Researcher: How can a small helical protein grip a surface that mixes aromatic and aliphatic side chains with acidic residues and a glycine-rich loop? That is the problem posed by this histidine phosphatase family protein from Propionibacteriales.

The target sequence is: MRHGKAEQFAASDHERRLTERGVADATEAGRWVRAHDKLPDHALVSSAQRTLGTWAAFADGAGCDLEPVVDRALYSAGTDAALEILRTVPADAARVIVIGHNPTMAYLVHLLDDGGADPEVFAEVSAGYPTSALAVLEVESPWDQLDVAGARIAAFHVGRG

The starting 90-residue minibinder is: QSSESERRRIRLLNALRHMVALFREEESNSESSDDDSDDSDVSSDDSVDEEFFEDDFFKHLVRRFIRYFERSGVTLTEDELLALIRQFLQ

The two are predicted to dock like this:
Amino acid sequence: MRHGKAEQFAASDHERRLTERGVADATEAGRWVRAHDKLPDHALVSSAQRTLGTWAAFADGAGCDLEPVVDRALYSAGTDAALEILRTVPADAARVIVIGHNPTMAYLVHLLDDGGADPEVFAEVSAGYPTSALAVLEVESPWDQLDVAGARIAAFHVGRG
Amino acid sequence: QSSESERRRIRLLNALRHMVALFREEESNSESSDDDSDDSDVSSDDSVDEEFFEDDFFKHLVRRFIRYFERSGVTLTEDELLALIRQFLQ
């Protein structure tokens, strides 16, 4: 998931906070996940204020009481680094959410894609990965063996509250 | 029907254009867009960079688009798809 809409100005880029629009959009994405039976049992969240705010709004909308793993490495991660972080997910986690930044969030979806998605869903993901965009991928491997082309894109939803 | 199939092809072409633009922006600027802007109206007139086409992630992306075009009833060779990408970069 890419973070919600953030304010353009803050003391630093890391400290940029969600707008009211960004909170509403991330909250709706959480409601969508609950309605579609996609609730996560593990969360990896970048340390930036906007990704932390996105998680808080998402969790509120989803009605989930999950403690996220906050990782500063996700703030500056490239695509390969983000895949390495995914491999650290506990083996017993059934569904993980990653909340981070573009272009890495968009590229990670394409890196993991096995070519088996519905072409319409692939086209939607590829045509833009806006704020509060959520791609759902199905993974068959253990997390520590997750690799390039190791997932199937199952759904795409853009949170709009 | 041909209009539904044509709409799928157009969506895949627009998706390809967007991904190429995003990948090029990352190459030209190490401070890749982490902003909350959903709208990018950035045109580039730069000539094709051969290093761009040698990137492993870019090659992966090309193979995926070939697969999805094929599944949508459009057979494209790698050379044909690369030619389309070169047109998008102009």
């Amino acid at each position: 998931m890419r973070h919600g809409k953030a304010e353009q100005f803050a003391a630093s880029d890391h400290e940029r906070r969600l707008t009211e629009r960004g909170v509403a959009d991330a909250t709706e994405a959480g409601r969508w996940v609950r309605a579609h039976d996609k609730l996560p049992d593990h969360a990896l969240v970048s340390s930036a204020q906007r990704t932390l705010g996105t998680w808080a709004a998402f969790a509120d909308g989803a009605g989930c009481d999950l403690e996220p793993v906050v990782d500063r490495a996700l703030y500056s991660a490239g695509t390969d680094a983000a895949l390495e972080i995914l491999r650290t997910v506990p083996a017993d986690a059934a569904r993980v959410i990653v909340i981070g930044h573009n272009p890495t969030m968009a590229y990670l979806v394409h890196l993991l894609d096995d070519g088996g998605a519905d072409p319409e869903v692939f086209a939607e993901v590829s045509a833009g990965y806006p704020t509060s965009a959520l791609a759902v991928l199905e993974v068959e491997s253990p997390w520590d063996q997750l690799d390039v082309a190791g997932a199937r894109i199952a759904a795409f939803h853009v949170g709009r509250g | 029907q041909s209009s539904e199939s044509e709409r799928r092809r157009i969506r895949l072409l627009n998706a390809l254009r967007h991904m190429v633009a995003l990948f090029r922006e990352e190459e030209s600027n190490s401070e890749s867009s982490d902003d909350d802007s959903d709208d990018s109206d950035v045109s580039s007139d730069d000539s094709v960079d051969e290093e761009f086409f040698e990137d492993d992630f870019f090659k992966h992306l090309v193979r995926r688009f070939i697969r999805y075009f094929e599944r949508s009833g459009v057979t494209l060779t790698e050379d044909e798809l690369l030619a389309l990408i070169r047109q998008f970069l102009q």

Modeller: Every structure and binding outcome here is computed, and none is measured. Each candidate is compared with the parent, the best design so far.

Researcher: Take H60Y+L61I+R67K+Y68H, in binder helix 3. His60 and Leu61 meet target His110, and Arg67 grazes target Gly115. Tyr68 lies along the target's loop and Phe122, hydrogen-bonding to Asp113 and the Ala117 backbone. Does this help or hurt?

Modeller: It hurts predicted binding badly. No reliable bound arrangement emerges, so there are no new contacts to read. Histidine may be too short to replace Tyr68, but any of the substitutions could contribute.

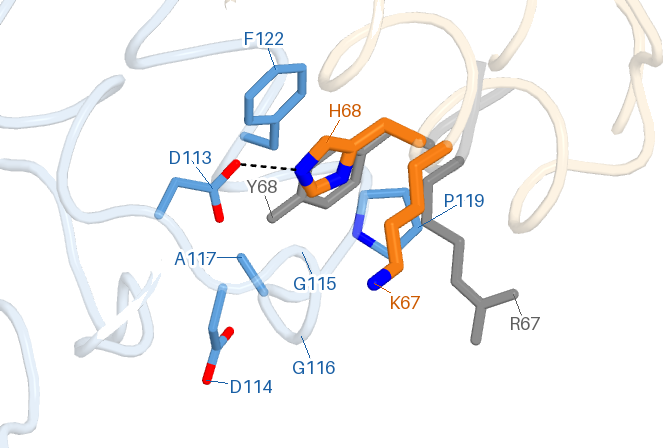
Y68H and R67K near target Asp113, Gly115 and Phe122, with old side chains gray, new ones orange and target residues blue. Here and below, any dashes link polar atoms that lie close in one sampled model; the description keeps to bonds found in a majority of the models.

Researcher: Is binding enhanced by R11E+L22V+S32T+D34H? Arg11 pairs with target Glu120, Leu22 touches target Tyr107, Ser32 has no stable partner, and Asp34 engages target Arg50 and His101 near the like-charged Asp13.

Modeller: No, predicted binding is diminished. Glu11 puts negative charge beside target Glu120, Val22 and His34 only brush the target, and Thr32 stays free. Replacing a salt bridge with repulsion is a plausible cause, though not an isolated one.

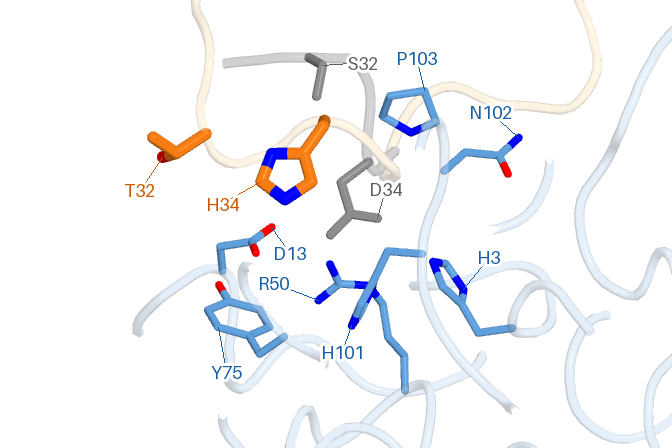
D34H and S32T, with target Arg50, Tyr75 and His101.

Researcher: Met19, in helix 1, rests against target Tyr107, His110 and Ser126. Does M19L leave binding better or worse?

Modeller: Worse, by prediction. Leu19 retains only target His110. Methionine's long, flexible chain probably spans this patch in a way that branched leucine cannot.

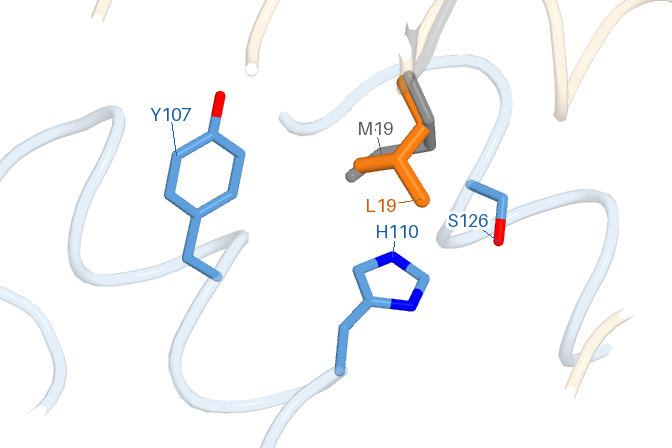
M19L beside target Tyr107, His110 and Ser126.

Researcher: Arg64 hydrogen-bonds to the target's Asp113 backbone and lies against Asp113 through Gly115. Evaluate R64N.

Modeller: It probably matches the parent, which stays. Asn64 bonds to both backbone and side chain of target Asp113, while binder His60 gains backbone hydrogen bonds. These may offset the lost packing, so positive charge seems dispensable here.

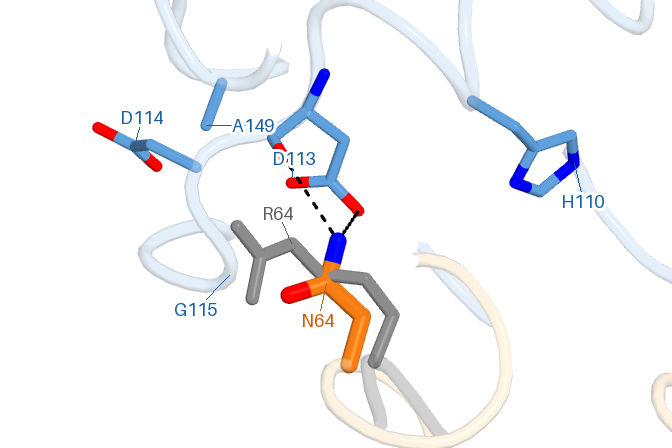
R64N near target Asp113, Asp114 and Gly115.

Researcher: Ala15 sits against target Ala123, Ser126 and Ala127. What does A15G do to affinity?

Modeller: It raises predicted affinity, so this becomes the parent. Gly15 hardly contacts those residues, but binder Phe65 now reaches target Ser126. Glycine usually destabilizes a helix, yet removing the methyl may let the surfaces settle closer.

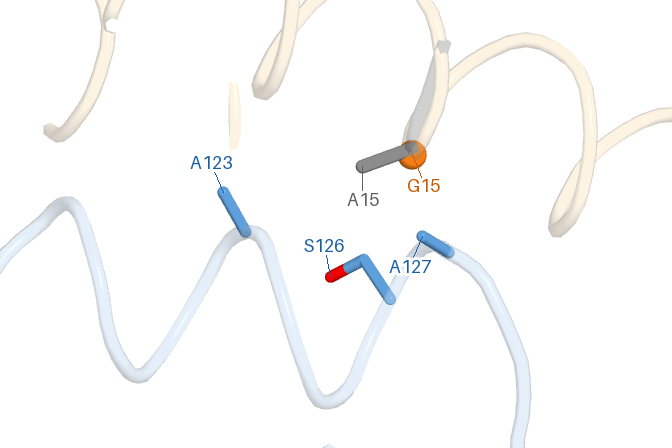
A15G facing target Ala123, Ser126 and Ala127.

Researcher: Tell me what H18N+F57N+H60R+R64N does to affinity. His18 touches target Ala127 and Gly128, and Phe57 covers target Tyr107, His110 and Leu111. His60 and Arg64 bond to the target backbone at His110 and Asp113.

Modeller: It lowers predicted affinity sharply. Asn18 and Asn64 make backbone hydrogen bonds, but Arg60 trades its bond for contact with target Val148, and Asn57 keeps only Leu111. Binder Met19 and Leu22 also leave target Tyr107. Uncovering that ring may be costly, though the substitutions cannot be separated.

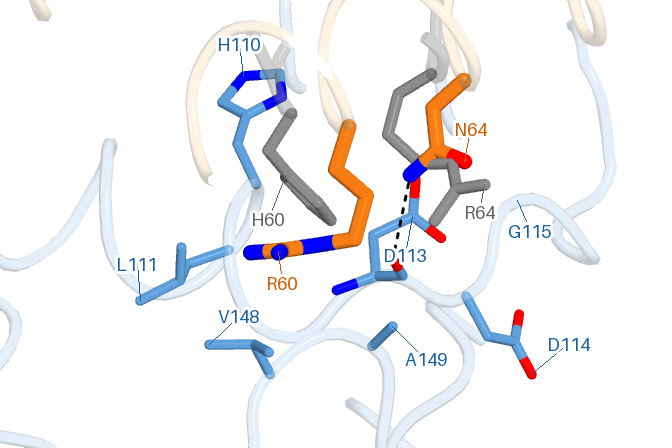
R64N and H60R near target His110, Asp113 and Val148.

Researcher: Does E26Y+F57M+R64K+R71E help or hurt? Glu26 touches target Pro103, Phe57 covers the Tyr107 patch, and Arg64 holds target Asp113. Arg71 bonds to the target backbone at Gly115 and Ala117.

Modeller: It hurts greatly in the prediction, leaving no trustworthy complex to inspect. Glutamate cannot donate hydrogen bonds as Arg71 does, and methionine lacks Phe57's flat ring. Either could matter.

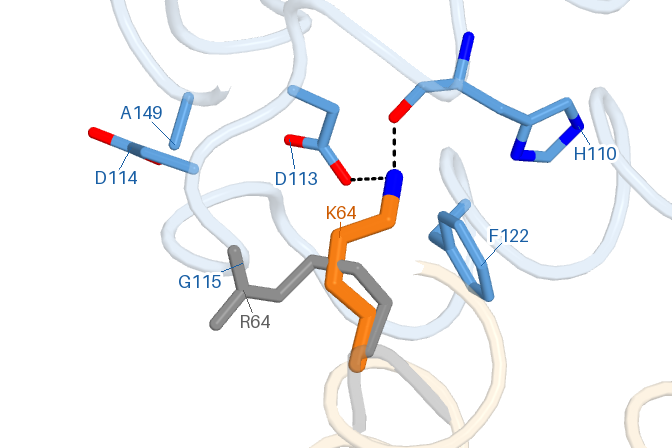
R64K near target Asp113, Asp114 and Gly115.

Researcher: Is binding enhanced by F57L alone, replacing the ring against target Tyr107, His110 and Leu111?

Modeller: No, predicted binding is greatly diminished. Leu57 still touches target Tyr107 and Leu111 and adds Thr79, but loses His110. Hydrophobicity alone seems insufficient; the broad aromatic face probably provides the fit.

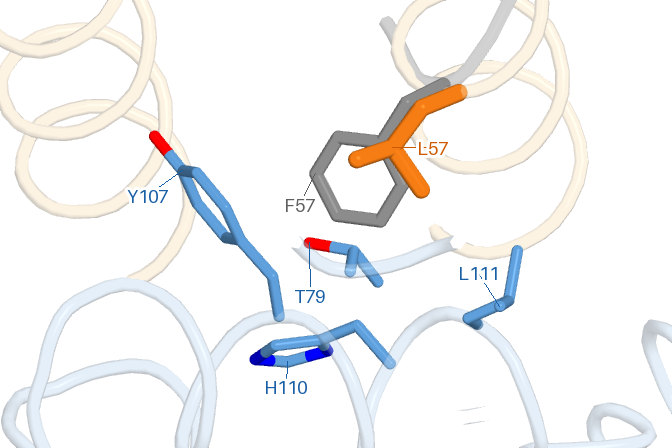
F57L among target Thr79, Tyr107, His110 and Leu111.

Researcher: Consider F57N+L61F+Y68N+R71V. Phe57 and Leu61 share target His110, while Tyr68 and Arg71 hydrogen-bond to the target's loop. Better or worse?

Modeller: Far worse, as modelled. Phe61 reaches target Tyr107, His110 and Leu111, but Asn57 keeps only Leu111. Asn68 retains just target Phe122, and Val71 just Pro119. A neighbouring ring apparently cannot compensate for losing both Phe57 and those loop bonds.

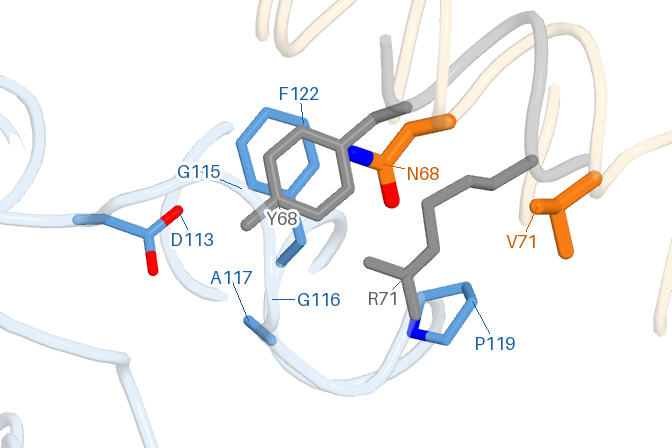
Y68N and R71V near target Asp113, Ala117, Pro119 and Phe122.

Researcher: Arg8 lies against target Glu120 and forms a salt bridge with it. Evaluate R8M.

Modeller: It probably outperforms the parent, and is carried forward with A15G. Met8 touches target Pro119 as well as Glu120, and binder Phe23 gains target Tyr107. Nonpolar contact with proline may be worth more than an exposed salt bridge, especially with binder Arg11 nearby to balance the charge.

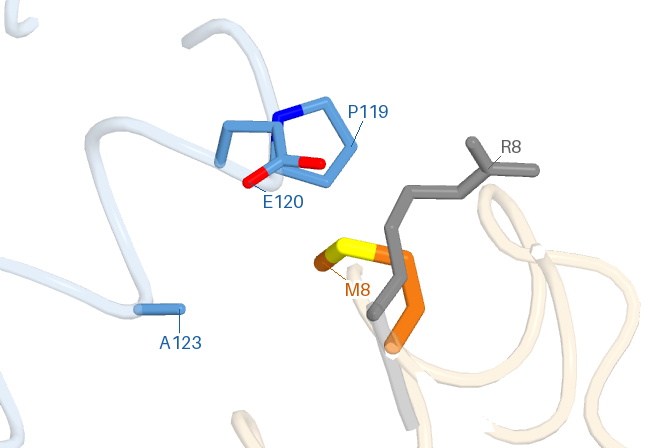
R8M beside target Pro119, Glu120 and Ala123.

Researcher: What does M19F+E26Y+D45E+R71K do to affinity? Met19 spans target Tyr107, His110 and Ser126, and Glu26 now hydrogen-bonds to Tyr107. Asp45 has no lasting partner, and Arg71 holds the target's loop.

Modeller: It lowers predicted affinity steeply. Phe19 misses target Ser126, Tyr26 touches Pro103 and Tyr107, and Glu45 stays free. Lys71 preserves the backbone bonds but loses target Gly116. Leucine at binder position 19 also misses Ser126, which makes M19F a suspect, without proving it.

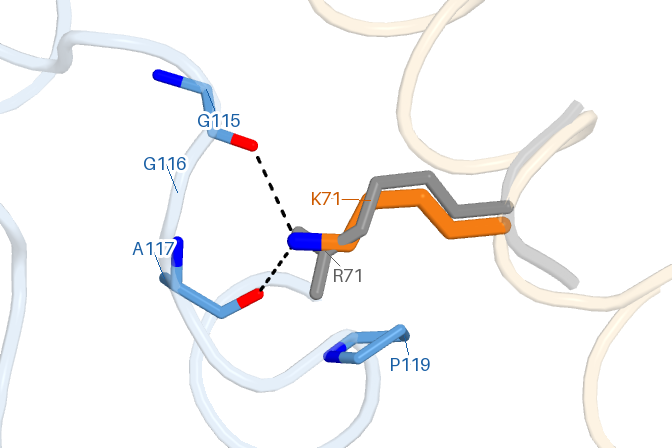
R71K beside target Gly115, Gly116, Ala117 and Pro119.

Researcher: Ser5 has no consistent target contact. Tell me what S5R does to affinity.

Modeller: It leaves predicted affinity about unchanged, and the parent stays. Arg5 finds no partner either, so its charge probably has little to act on.

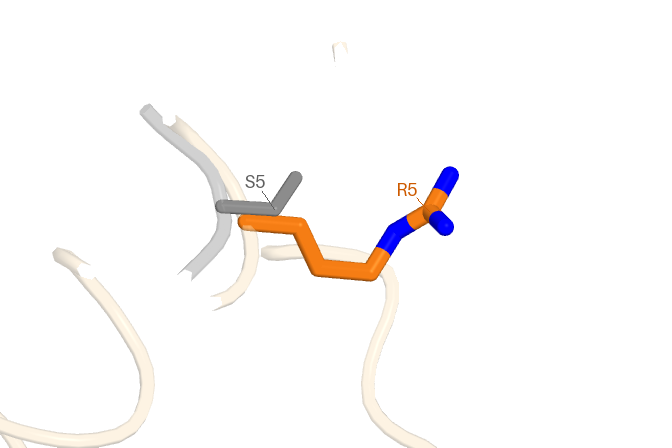
S5R, with no target residue close enough to be drawn.

Researcher: Phe65 rests on target Phe122 and Ser126. Does F65L help or hurt?

Modeller: It hurts predicted binding severely. Leu65 keeps only target Phe122, and the binder shifts. Met19 loses target Tyr107 and Arg64 loses its backbone bond, despite new contacts from binder Asp34. The ring probably braces both binding helices in position.

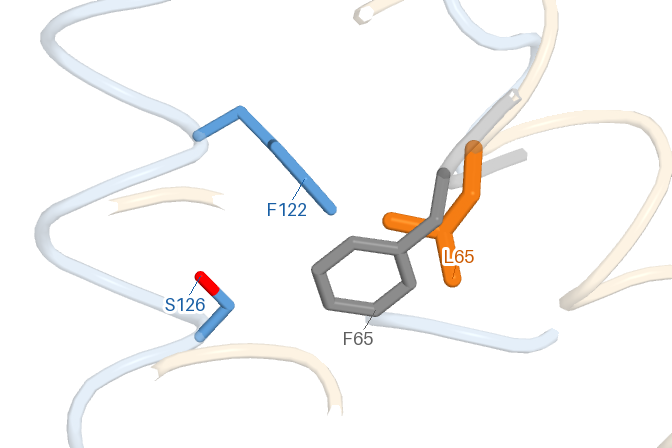
F65L facing target Phe122 and Ser126.

Researcher: Is binding enhanced by F23L+E26Y+R64K+R67Q? Phe23 and Glu26 both engage target Tyr107, Arg64 meets target Asp113 and Asp114, and Arg67 touches target Gly115.

Modeller: Yes, it is predicted to be enhanced, making this the parent. Leu23 keeps target Tyr107, Tyr26 lies on Pro103, Lys64 preserves the Asp113 backbone bond, and Gln67 skims the loop. Tyrosine against proline is often favorable, but the contacts do not clearly explain the gain. E26Y and R64K also appear in much poorer candidates, so credit belongs to the combination.

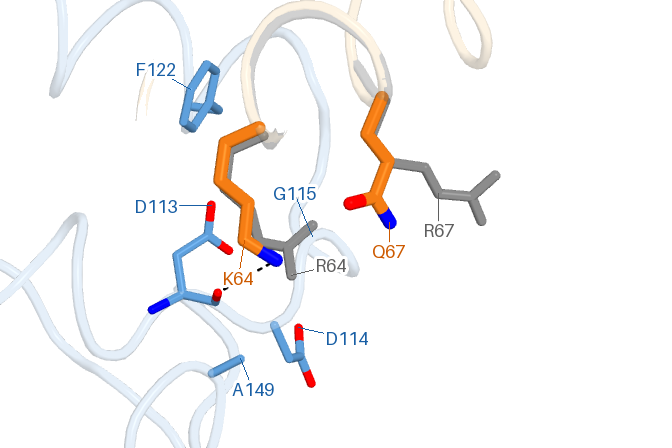
R64K and R67Q near target Asp113, Asp114 and Gly115.

Researcher: Does S33N+D34S+F57N+R71K leave binding better or worse? Ser33 and Asp34 have no stable partners in this parent, Phe57 covers the target's Tyr107 patch, and Arg71 holds its loop.

Modeller: Worse, according to the prediction. Asn33 and Ser34 remain free, Lys71 again loses target Gly116, and Asn57 keeps only Leu111. Binder Met19 leaves target Tyr107, and His60 loses its backbone bond. The missing ring is the likeliest cause, given F57L.

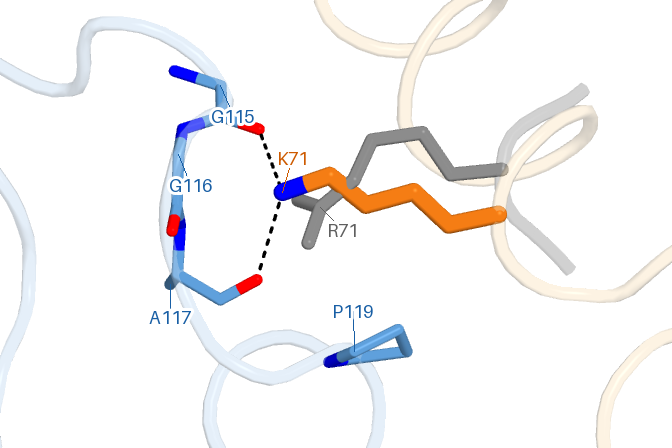
R71K near target Gly115, Gly116, Ala117 and Pro119.

Researcher: Which design is best overall?

Modeller: The one carrying R8M+A15G+F23L+E26Y+R64K+R67Q. It is predicted to bind far better than the start, with a confidently modelled interface.

Its sequence is: QSSESERMRIRLLNGLRHMVALLREYESNSESSDDDSDDSDVSSDDSVDEEFFEDDFFKHLVRKFIQYFERSGVTLTEDELLALIRQFLQ

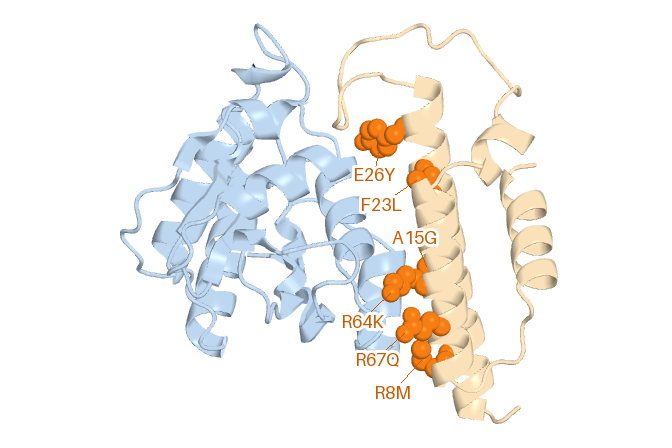
The final complex, with the target pale blue, the binder pale orange and side chains differing from the start as orange spheres.

Researcher: What does this target want from a binder?

Modeller: The predictions favor aromatic rings at binder positions 57 and 65, with Phe57 against target Tyr107, His110 and Leu111, and Phe65 against Phe122 and Ser126. In helix 1, they favor flexible methionine at 19, glycine at 15, and methionine at 8 to reach target Pro119.

Along the target's loop, the best design keeps hydrogen bonds from binder Tyr68 and Arg71, with Arg11 pairing with target Glu120 nearby, although none of these is varied alone. Binder position 64 seems to accept different polar side chains that bond to the target's Asp113 backbone. Leu23, Tyr26, Lys64 and Gln67 are supported as a set.

The predictions argue against leucine at binder positions 19, 57 or 65 and, less directly, against an acid facing target Glu120 or short replacements for Tyr68 and Arg71.